Designing an antibody Fv against a CBS domain-containing protein

The target was a CBS domain-containing protein from Oxalobacteraceae, possibly just one domain of it: MPPKKPFKPFANEADVLEIGNLMLENRLDRITISGDVDLTADKAGLALARRLHAQLGAVVEALEARELPERLPPPDAETVDNPFV

The starting Fv, with chains numbered sequentially and prefixed H: and L: (target residues carry no prefix), was: VH: EVQLQESGPSLVKPSQTLSLTCSVTGDSVSSGLWSWIRKFPGNKLEYMGYIAAYGNIAYHPSLKSRISITRDTSKNQYYLQLNSVTTEDTATYYCARGTFGYWGQGTSVTVSS VL: DIVLTQSPATLSVTPGDSVSLSCRASQSVYYYLHWYQQKSHESPRLLIKYASELDSGIPSRFSGSGSGTDFTLSINSVETEDFGMYFCQQSADNPYTFGGGTKLEIK

Folding the sequences together gives this model.
Amino acid sequence: MPPKKPFKPFANEADVLEIGNLMLENRLDRITISGDVDLTADKAGLALARRLHAQLGAVVEALEARELPERLPPPDAETVDNPFV
Amino acid sequence: EVQLQESGPSLVKPSQTLSLTCSVTGDSVSSGLWSWIRKFPGNKLEYMGYIAAYGNIAYHPSLKSRISITRDTSKNQYYLQLNSVTTEDTATYYCARGTFGYWGQGTSVTVSS
Amino acid sequence: DIVLTQSPATLSVTPGDSVSLSCRASQSVYYYLHWYQQKSHESPRLLIKYASELDSGIPSRFSGSGSGTDFTLSINSVETEDFGMYFCQQSADNPYTFGGGTKLEIK
Repeated sequence: MPPKKPFKPFANEADVLEIGNLMLENRLDRITISGDVDLTADKAGLALARRLHAQLGAVVEALEARELPERLPPPDAETVDNPFV
Repeated sequence: EVQLQESGPSLVKPSQTLSLTCSVTGDSVSSGLWSWIRKFPGNKLEYMGYIAAYGNIAYHPSLKSRISITRDTSKNQYYLQLNSVTTEDTATYYCARGTFGYWGQGTSVTVSS
Repeated sequence: DIVLTQSPATLSVTPGDSVSLSCRASQSVYYYLHWYQQKSHESPRLLIKYASELDSGIPSRFSGSGSGTDFTLSINSVETEDFGMYFCQQSADNPYTFGGGTKLEIK
């Protein structure tokens, strides 16, 4: 089984990862997960669920490996365009 | 089924700005990832860049100083703007959905004086 | 940039022949390698995604294999509608890149 693409959580403000119709957008201080997906009760759904589980595990590991504030401060008034604004 | 249709000028003069529109049906440009790809004479393909649902943008490094990809969710369209074109920008331009996948019909653009 | 090298550049065959097209990456793209067909005056059509997954509606005579750096698109018993250009594309690392293409033509 070939190794999966390394997605480096919180390493840049540009990279994306698509898992079915879900998309993870990488940022330095957060990852946005958007879209929807059916995890069907069949072999294809299991494979998709395993991809998602592995990726969330990588995110947890990245968070556990760093010092974390209790919560982030409010976003800066200076913003990047958000398609939902 | 997602459908993408490019529109814009077929002839642009050097040093001008190329502006193209992708009209999308069957999905919302506010979700997912929307890209531009071009095919040069001689069958060379270049992935120009994308815009993602929550603002991640990536541009090909060779284009970063003169490319802009934007969208208008009320019209369900997204746009390519390429500044300061030269004859080397002559190509067929495609809009596409995803980091790979489904492409529009393409629109031929010639940059010529 | 990850360079994708497709070979051969041109492949001349008779309908009914079986063929294999190669795509080689300059560094690992894992399984993030996709194959397209482009016929004259048409846009590219996705055939194979993630190295080996047949896209919906694509005939089963098409198949993909490989991982890492070496990938193959196979067409079992070429039909007349299969002639055209074939491109590989990687989505493993920005900027995403395409191979130079293989032209499949009638002998």

All structures and binding changes described here were predicted by computation, not observed in experiments.

Round 1. H:G98R and L:Y96F together scored far below the baseline, the starting design. H:Gly98 in CDR-H3 had grazed Glu18, and L:Tyr96 in CDR-L3 had grazed Val16. The variant could not be placed reliably on the target. Arginine might seem a natural partner for Glu18, but it may not have fitted in a glycine's space, and the lost tyrosine hydroxyl could also have mattered.

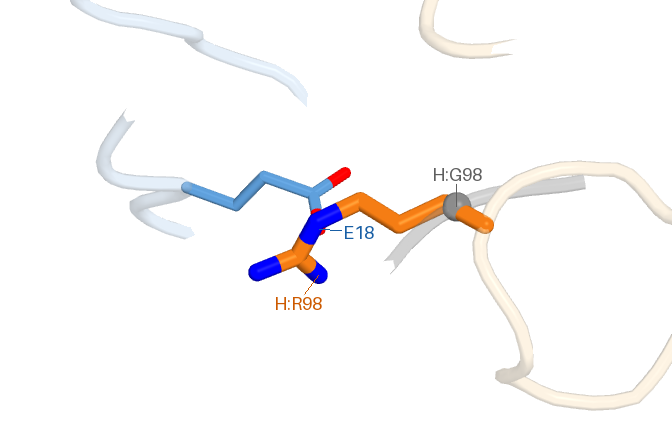
H:G98R near Glu18, overlaid on the baseline pose, with the old side chain gray, the new one orange and target residues blue. Here and below, any dashes link polar atoms that lie close in one sampled model; the text follows the consensus of the predictions, so the two can differ.

Round 2. The pair L:Y30Q and L:Y96W was predicted to bind much worse and gave no dependable pose. L:Tyr30 in CDR-L1 had lain along Pro3, Lys4, Lys5 and Pro6. Glutamine offered these residues less nonpolar surface, while tryptophan added bulk near Val16. Either could have been responsible.

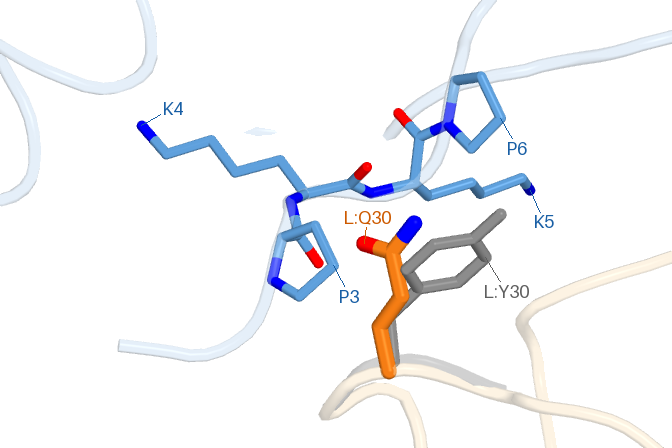
L:Y30Q beside Pro3, Lys4, Lys5 and Pro6, overlaid on the baseline pose.

Round 3. L:Y30R alone was predicted to destabilize the complex severely. With no trustworthy pose, the new contacts were unknown. A plausible reading was that a positive charge was unwelcome beside Lys4 and Lys5, and a poor substitute for a ring against the prolines.

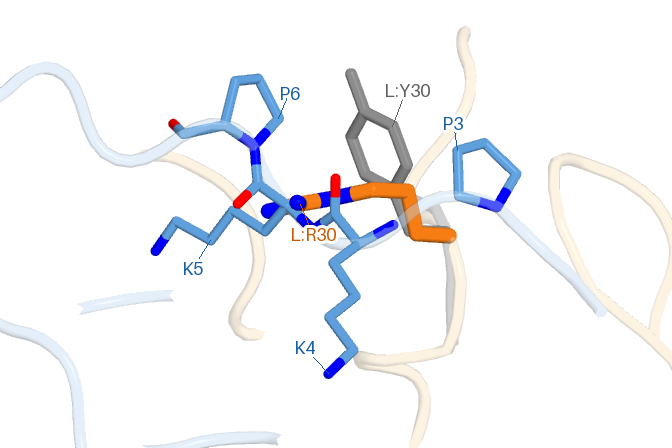
L:Y30R with target residues Pro3 to Pro6, superposed on the baseline pose.

Round 4. H:A53S scored about level with the baseline and was not kept. Like the alanine, the serine sat in CDR-H2 at the fringe of Met23, Glu25 and Ser34, and its hydroxyl found no clear partner. Elsewhere L:Tyr31 came to rest against Arg51, without evident benefit.

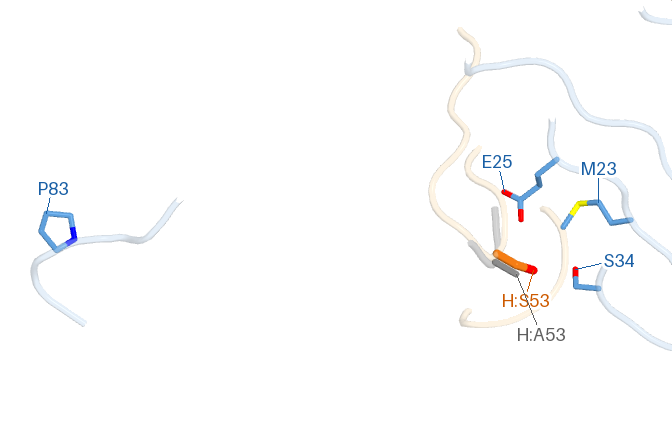
H:A53S near Met23, Glu25 and Ser34.

Round 5. With H:A52R and H:Y54H, the design scored far below the baseline and lacked a convincing pose. H:Ala52 had nestled against Met23 and Glu25, where arginine probably had too little room. H:Tyr54 had hydrogen-bonded through its backbone to Glu25 and Arg27 and packed against Thr32 and Ser34, so its smaller replacement may have contributed.

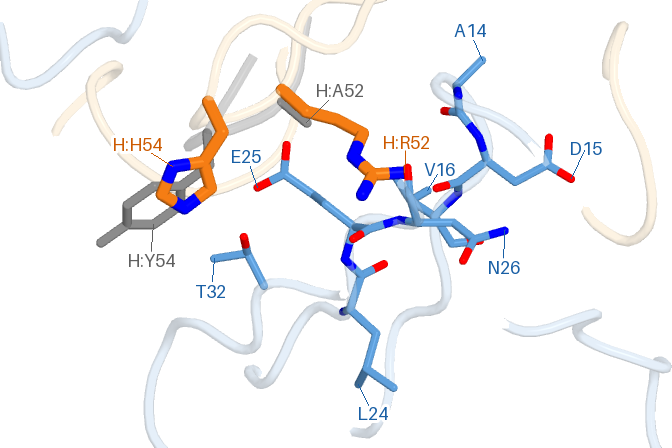
H:A52R and H:Y54H overlaid on the baseline pose, near Val16, Glu25, Asn26 and Thr32.

Round 6. Combining H:Y54S with L:Y96D was predicted to weaken binding greatly, and no clear binding mode emerged. Serine could in principle preserve the backbone bonds of H:Tyr54, but hardly its cover over Thr32 and Ser34. Aspartate put a charge near the nonpolar Val16, another possible cost.

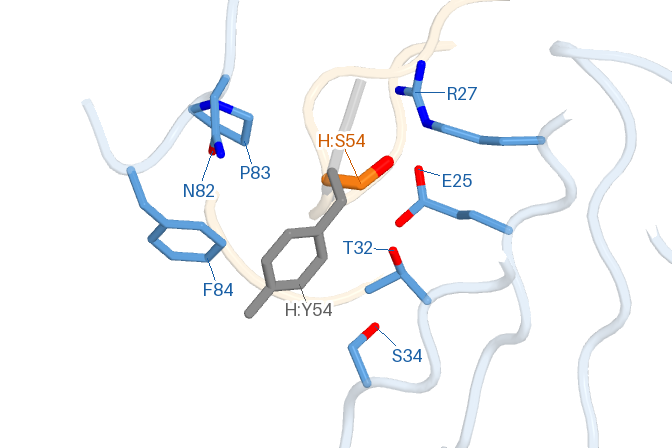
H:Y54S on the baseline pose, with Glu25, Arg27, Thr32 and Ser34.

Round 7. H:L33W plus H:Y54M was predicted to bind far worse. H:Leu33 in CDR-H1 had packed against Val16 and Met23. Tryptophan enlarged that side chain, while methionine replaced the ring over Thr32 and Ser34 with a flexible chain. The pose was too uncertain to show which mattered.

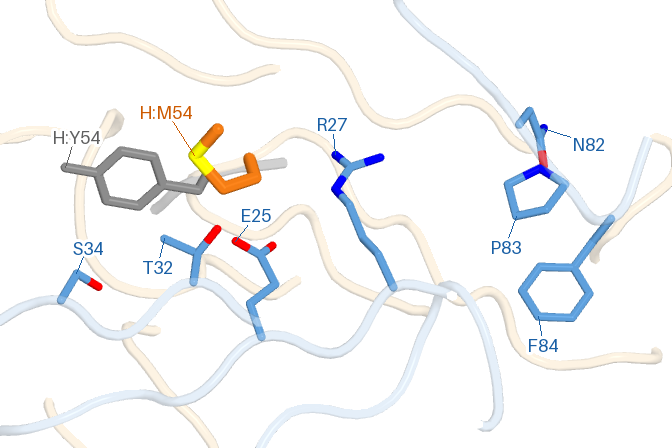
H:Y54M near Glu25, Arg27, Thr32 and Ser34.

Round 8. On its own, H:L33W also scored far below the baseline, again without a reliable pose. It was therefore enough to account for the previous result, leaving the methionine's effect unknown. The patch formed by Val16 and Met23 apparently suited leucine but could not accommodate a large, rigid indole.

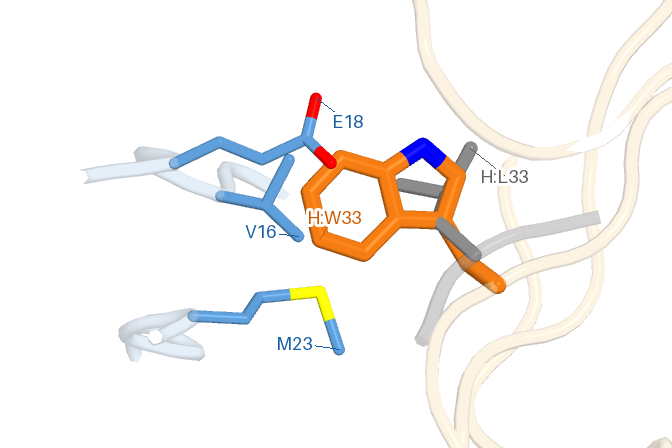
H:L33W overlaid on the baseline pose beside Val16, Glu18 and Met23.

Round 9. H:Y54L and L:A92L were predicted to destabilize the complex greatly, and the variant's placement was unresolved. Leucine may have covered Thr32 and Ser34 less well than the flat tyrosine. L:Ala92 in CDR-L3 had made no consistent contact with the target, though enlarging it could have disturbed its loop.

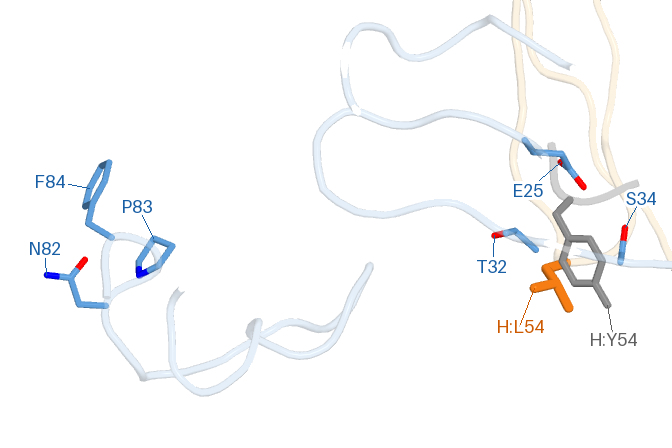
H:Y54L near Glu25, Thr32 and Ser34.

Round 10. The conservative pair H:I57L and L:Y32F scored far below the baseline. H:Ile57 had only brushed Ala14, and L:Tyr32 had only brushed Leu17. The variant yielded no credible pose, and these slight contacts did not explain so large a drop.

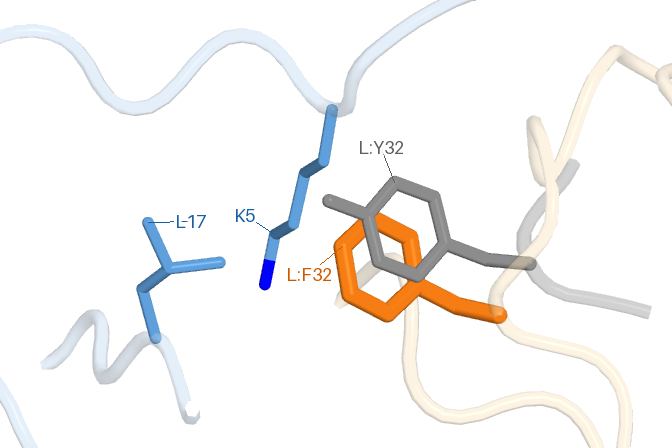
L:Y32F near Lys5 and Leu17.

Round 11. H:A53S, now with L:Y31D, was predicted to bind better, and both edits entered the baseline. L:Tyr31 had skimmed Pro3 and Lys4, whereas the aspartate formed a salt bridge with Arg51, a helix residue already paired with L:Glu53. H:Ser53 kept the same marginal contacts as alanine. Since it had made no difference alone, the gain most likely came from the new charge pair.

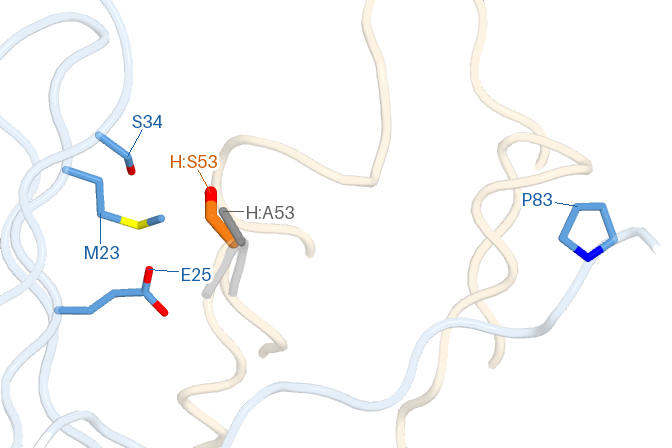
H:A53S with Met23, Glu25 and Ser34 alongside.

Round 12. H:F100S scored above the baseline and was carried forward. The CDR-H3 phenylalanine had just reached Glu18, and the serine made no lasting target contact. H:Leu33 gained packing against Glu18, while H:Arg97 lost a salt bridge to it. Removing the ring may have let the neighbouring residues settle differently, but the contacts alone did not explain the gain.

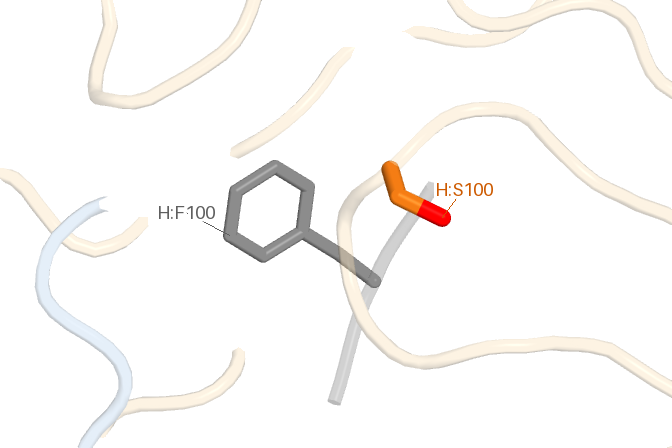
H:F100S with the earlier binder overlaid on the new pose, and no target residue near enough to be drawn.

Round 13. H:Y54R with L:A92Y was predicted to bind worse. The arginine kept the backbone bonds to Glu25 and Arg27 and packed on Glu25 and Thr32, but no longer on Ser34. L:Ala92 by now rested against Pro6, whereas the tyrosine merely skirted Lys5 and Pro6, and L:Tyr30 lost its packing on Pro6 too. Poorer fit at either site could have explained the decline.

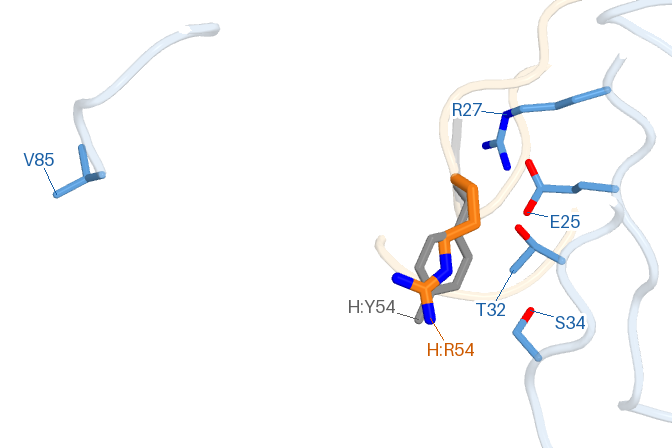
H:Y54R near Glu25, Arg27, Thr32 and Ser34.

Round 14. Together, H:A52G and L:N94S scored far below the baseline and left the pose undetermined. Glycine removed the methyl group that had met Met23 and Glu25, and may have loosened CDR-H2. Serine may have been too short to reproduce the hydrogen bond from L:Asn94 to Asp15. The two effects could not be separated.

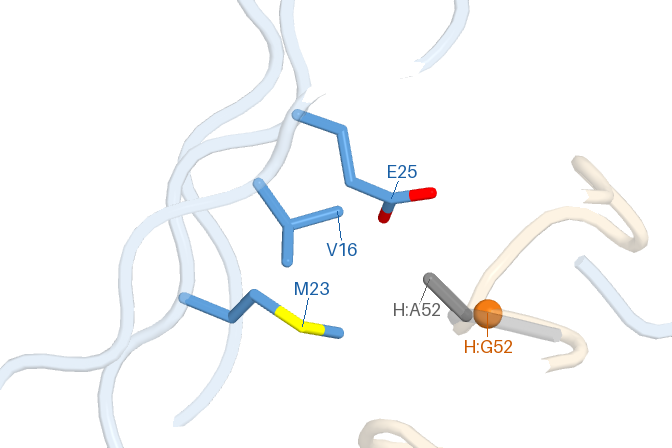
H:A52G superposed on the baseline pose, with Val16, Met23 and Glu25.

Round 15. H:S53L was predicted to destabilize the complex. Despite its size, leucine stayed as loosely associated with Met23, Glu25 and Ser34 as serine had been. Meanwhile H:Gly55 lost its backbone bond to Glu25, H:Leu33 its packing on Glu18, and L:Tyr30 its packing on Pro3. The extra bulk seemed to shift the Fv without earning any contact in return.

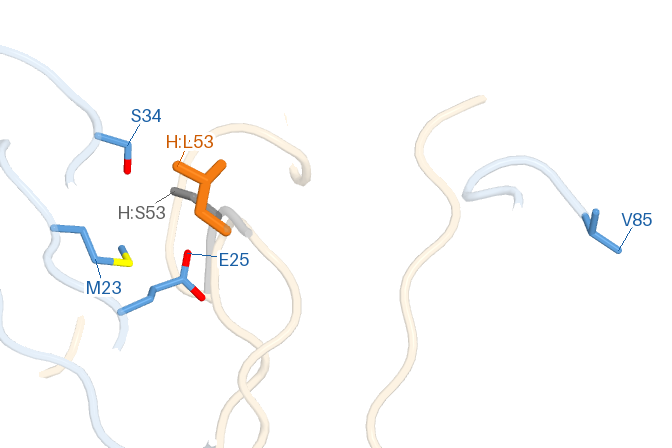
H:S53L beside Met23, Glu25 and Ser34.

Round 16. L:Y30V and L:D93S were predicted to stabilize the complex, and both joined the baseline. Valine packed only on Pro6, so the tyrosine's broad contact from Pro3 onward proved dispensable here. L:Asp93 had sat close to the like-charged Asp15, and serine, which lightly touched Pro6, presumably relieved that repulsion. L:Asp31 traded packing on Pro3 for packing on Arg51, while L:Tyr50 and L:Tyr96 gained hydrogen bonds to the backbones of Gly20 and Val16, respectively. Neither edit was tested alone, so the credit could not be divided.

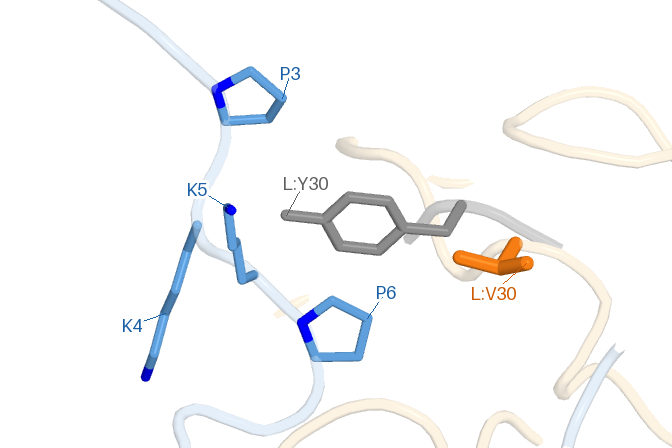
L:Y30V with Pro3, Lys4, Lys5 and Pro6.

Round 17. The combination of L:A92D and L:S93M scored below the baseline. Methionine reached Lys4 and Pro6 and packed against both, but aspartate made only glancing contact with Pro6, where alanine had fitted closely. Swapping a small nonpolar group for a charge beside the proline may have outweighed the added packing, though the methionine could itself have been unfavorable.

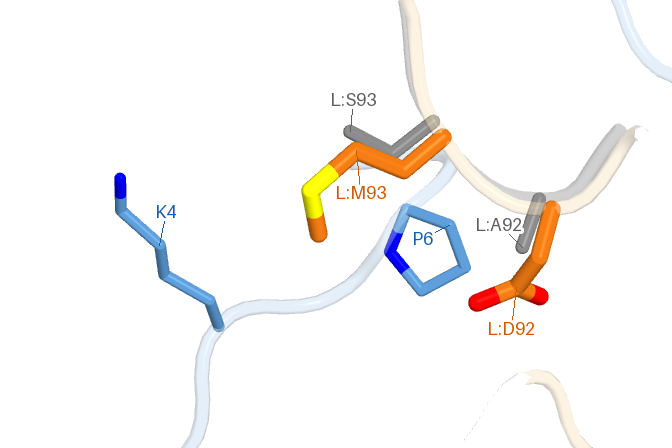
L:A92D and L:S93M near Lys4 and Pro6.

The best design was the one from round 16, carrying H:A53S, H:F100S, L:Y30V, L:Y31D and L:D93S. It was predicted to bind far better than the start, with moderate confidence in the modelled interface.

Its sequence was: VH: EVQLQESGPSLVKPSQTLSLTCSVTGDSVSSGLWSWIRKFPGNKLEYMGYIASYGNIAYHPSLKSRISITRDTSKNQYYLQLNSVTTEDTATYYCARGTSGYWGQGTSVTVSS VL: DIVLTQSPATLSVTPGDSVSLSCRASQSVVDYLHWYQQKSHESPRLLIKYASELDSGIPSRFSGSGSGTDFTLSINSVETEDFGMYFCQQSASNPYTFGGGTKLEIK

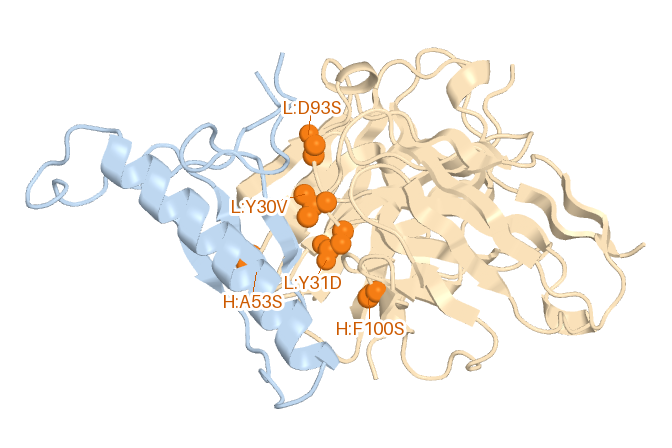
The final complex, with the target pale blue, the binder pale orange and the side chains that differ from the start as orange spheres.

On the heavy chain, the predictions favored preserving the fit around Val16, Met23 and Glu25. That meant a medium aliphatic side chain at H:33, alanine at H:52 and a small residue at H:53. Tyrosine remained the choice at H:54, bonding through its backbone to Glu25 and Arg27 and covering Thr32 and Ser34, although every replacement came with a second edit. H:Tyr50 and H:Asn56 hydrogen-bonded to the target backbone around Ala14 to Val16 and at Asn26, and H:Thr99 held Glu18, though none of these was varied. Serine was preferred to phenylalanine at H:100.

On the light chain, the predictions favored acidic residues at L:31 and L:53 facing Arg51, with L:Tyr32 and L:Tyr50 packed against it. Pro6 was best met by compact nonpolar side chains at L:30 and L:92. Near Asp15, the favored design had neutral polar residues at L:93 and L:94, while the tyrosines at L:50 and L:96 bonded to the target backbone. The clearest things to avoid were extra bulk at H:33 or H:53 and arginine at L:30 beside the lysines. Evidence from paired edits also argued, less firmly, against resizing H:52, enlarging L:92 or leaving an acid next to Asp15.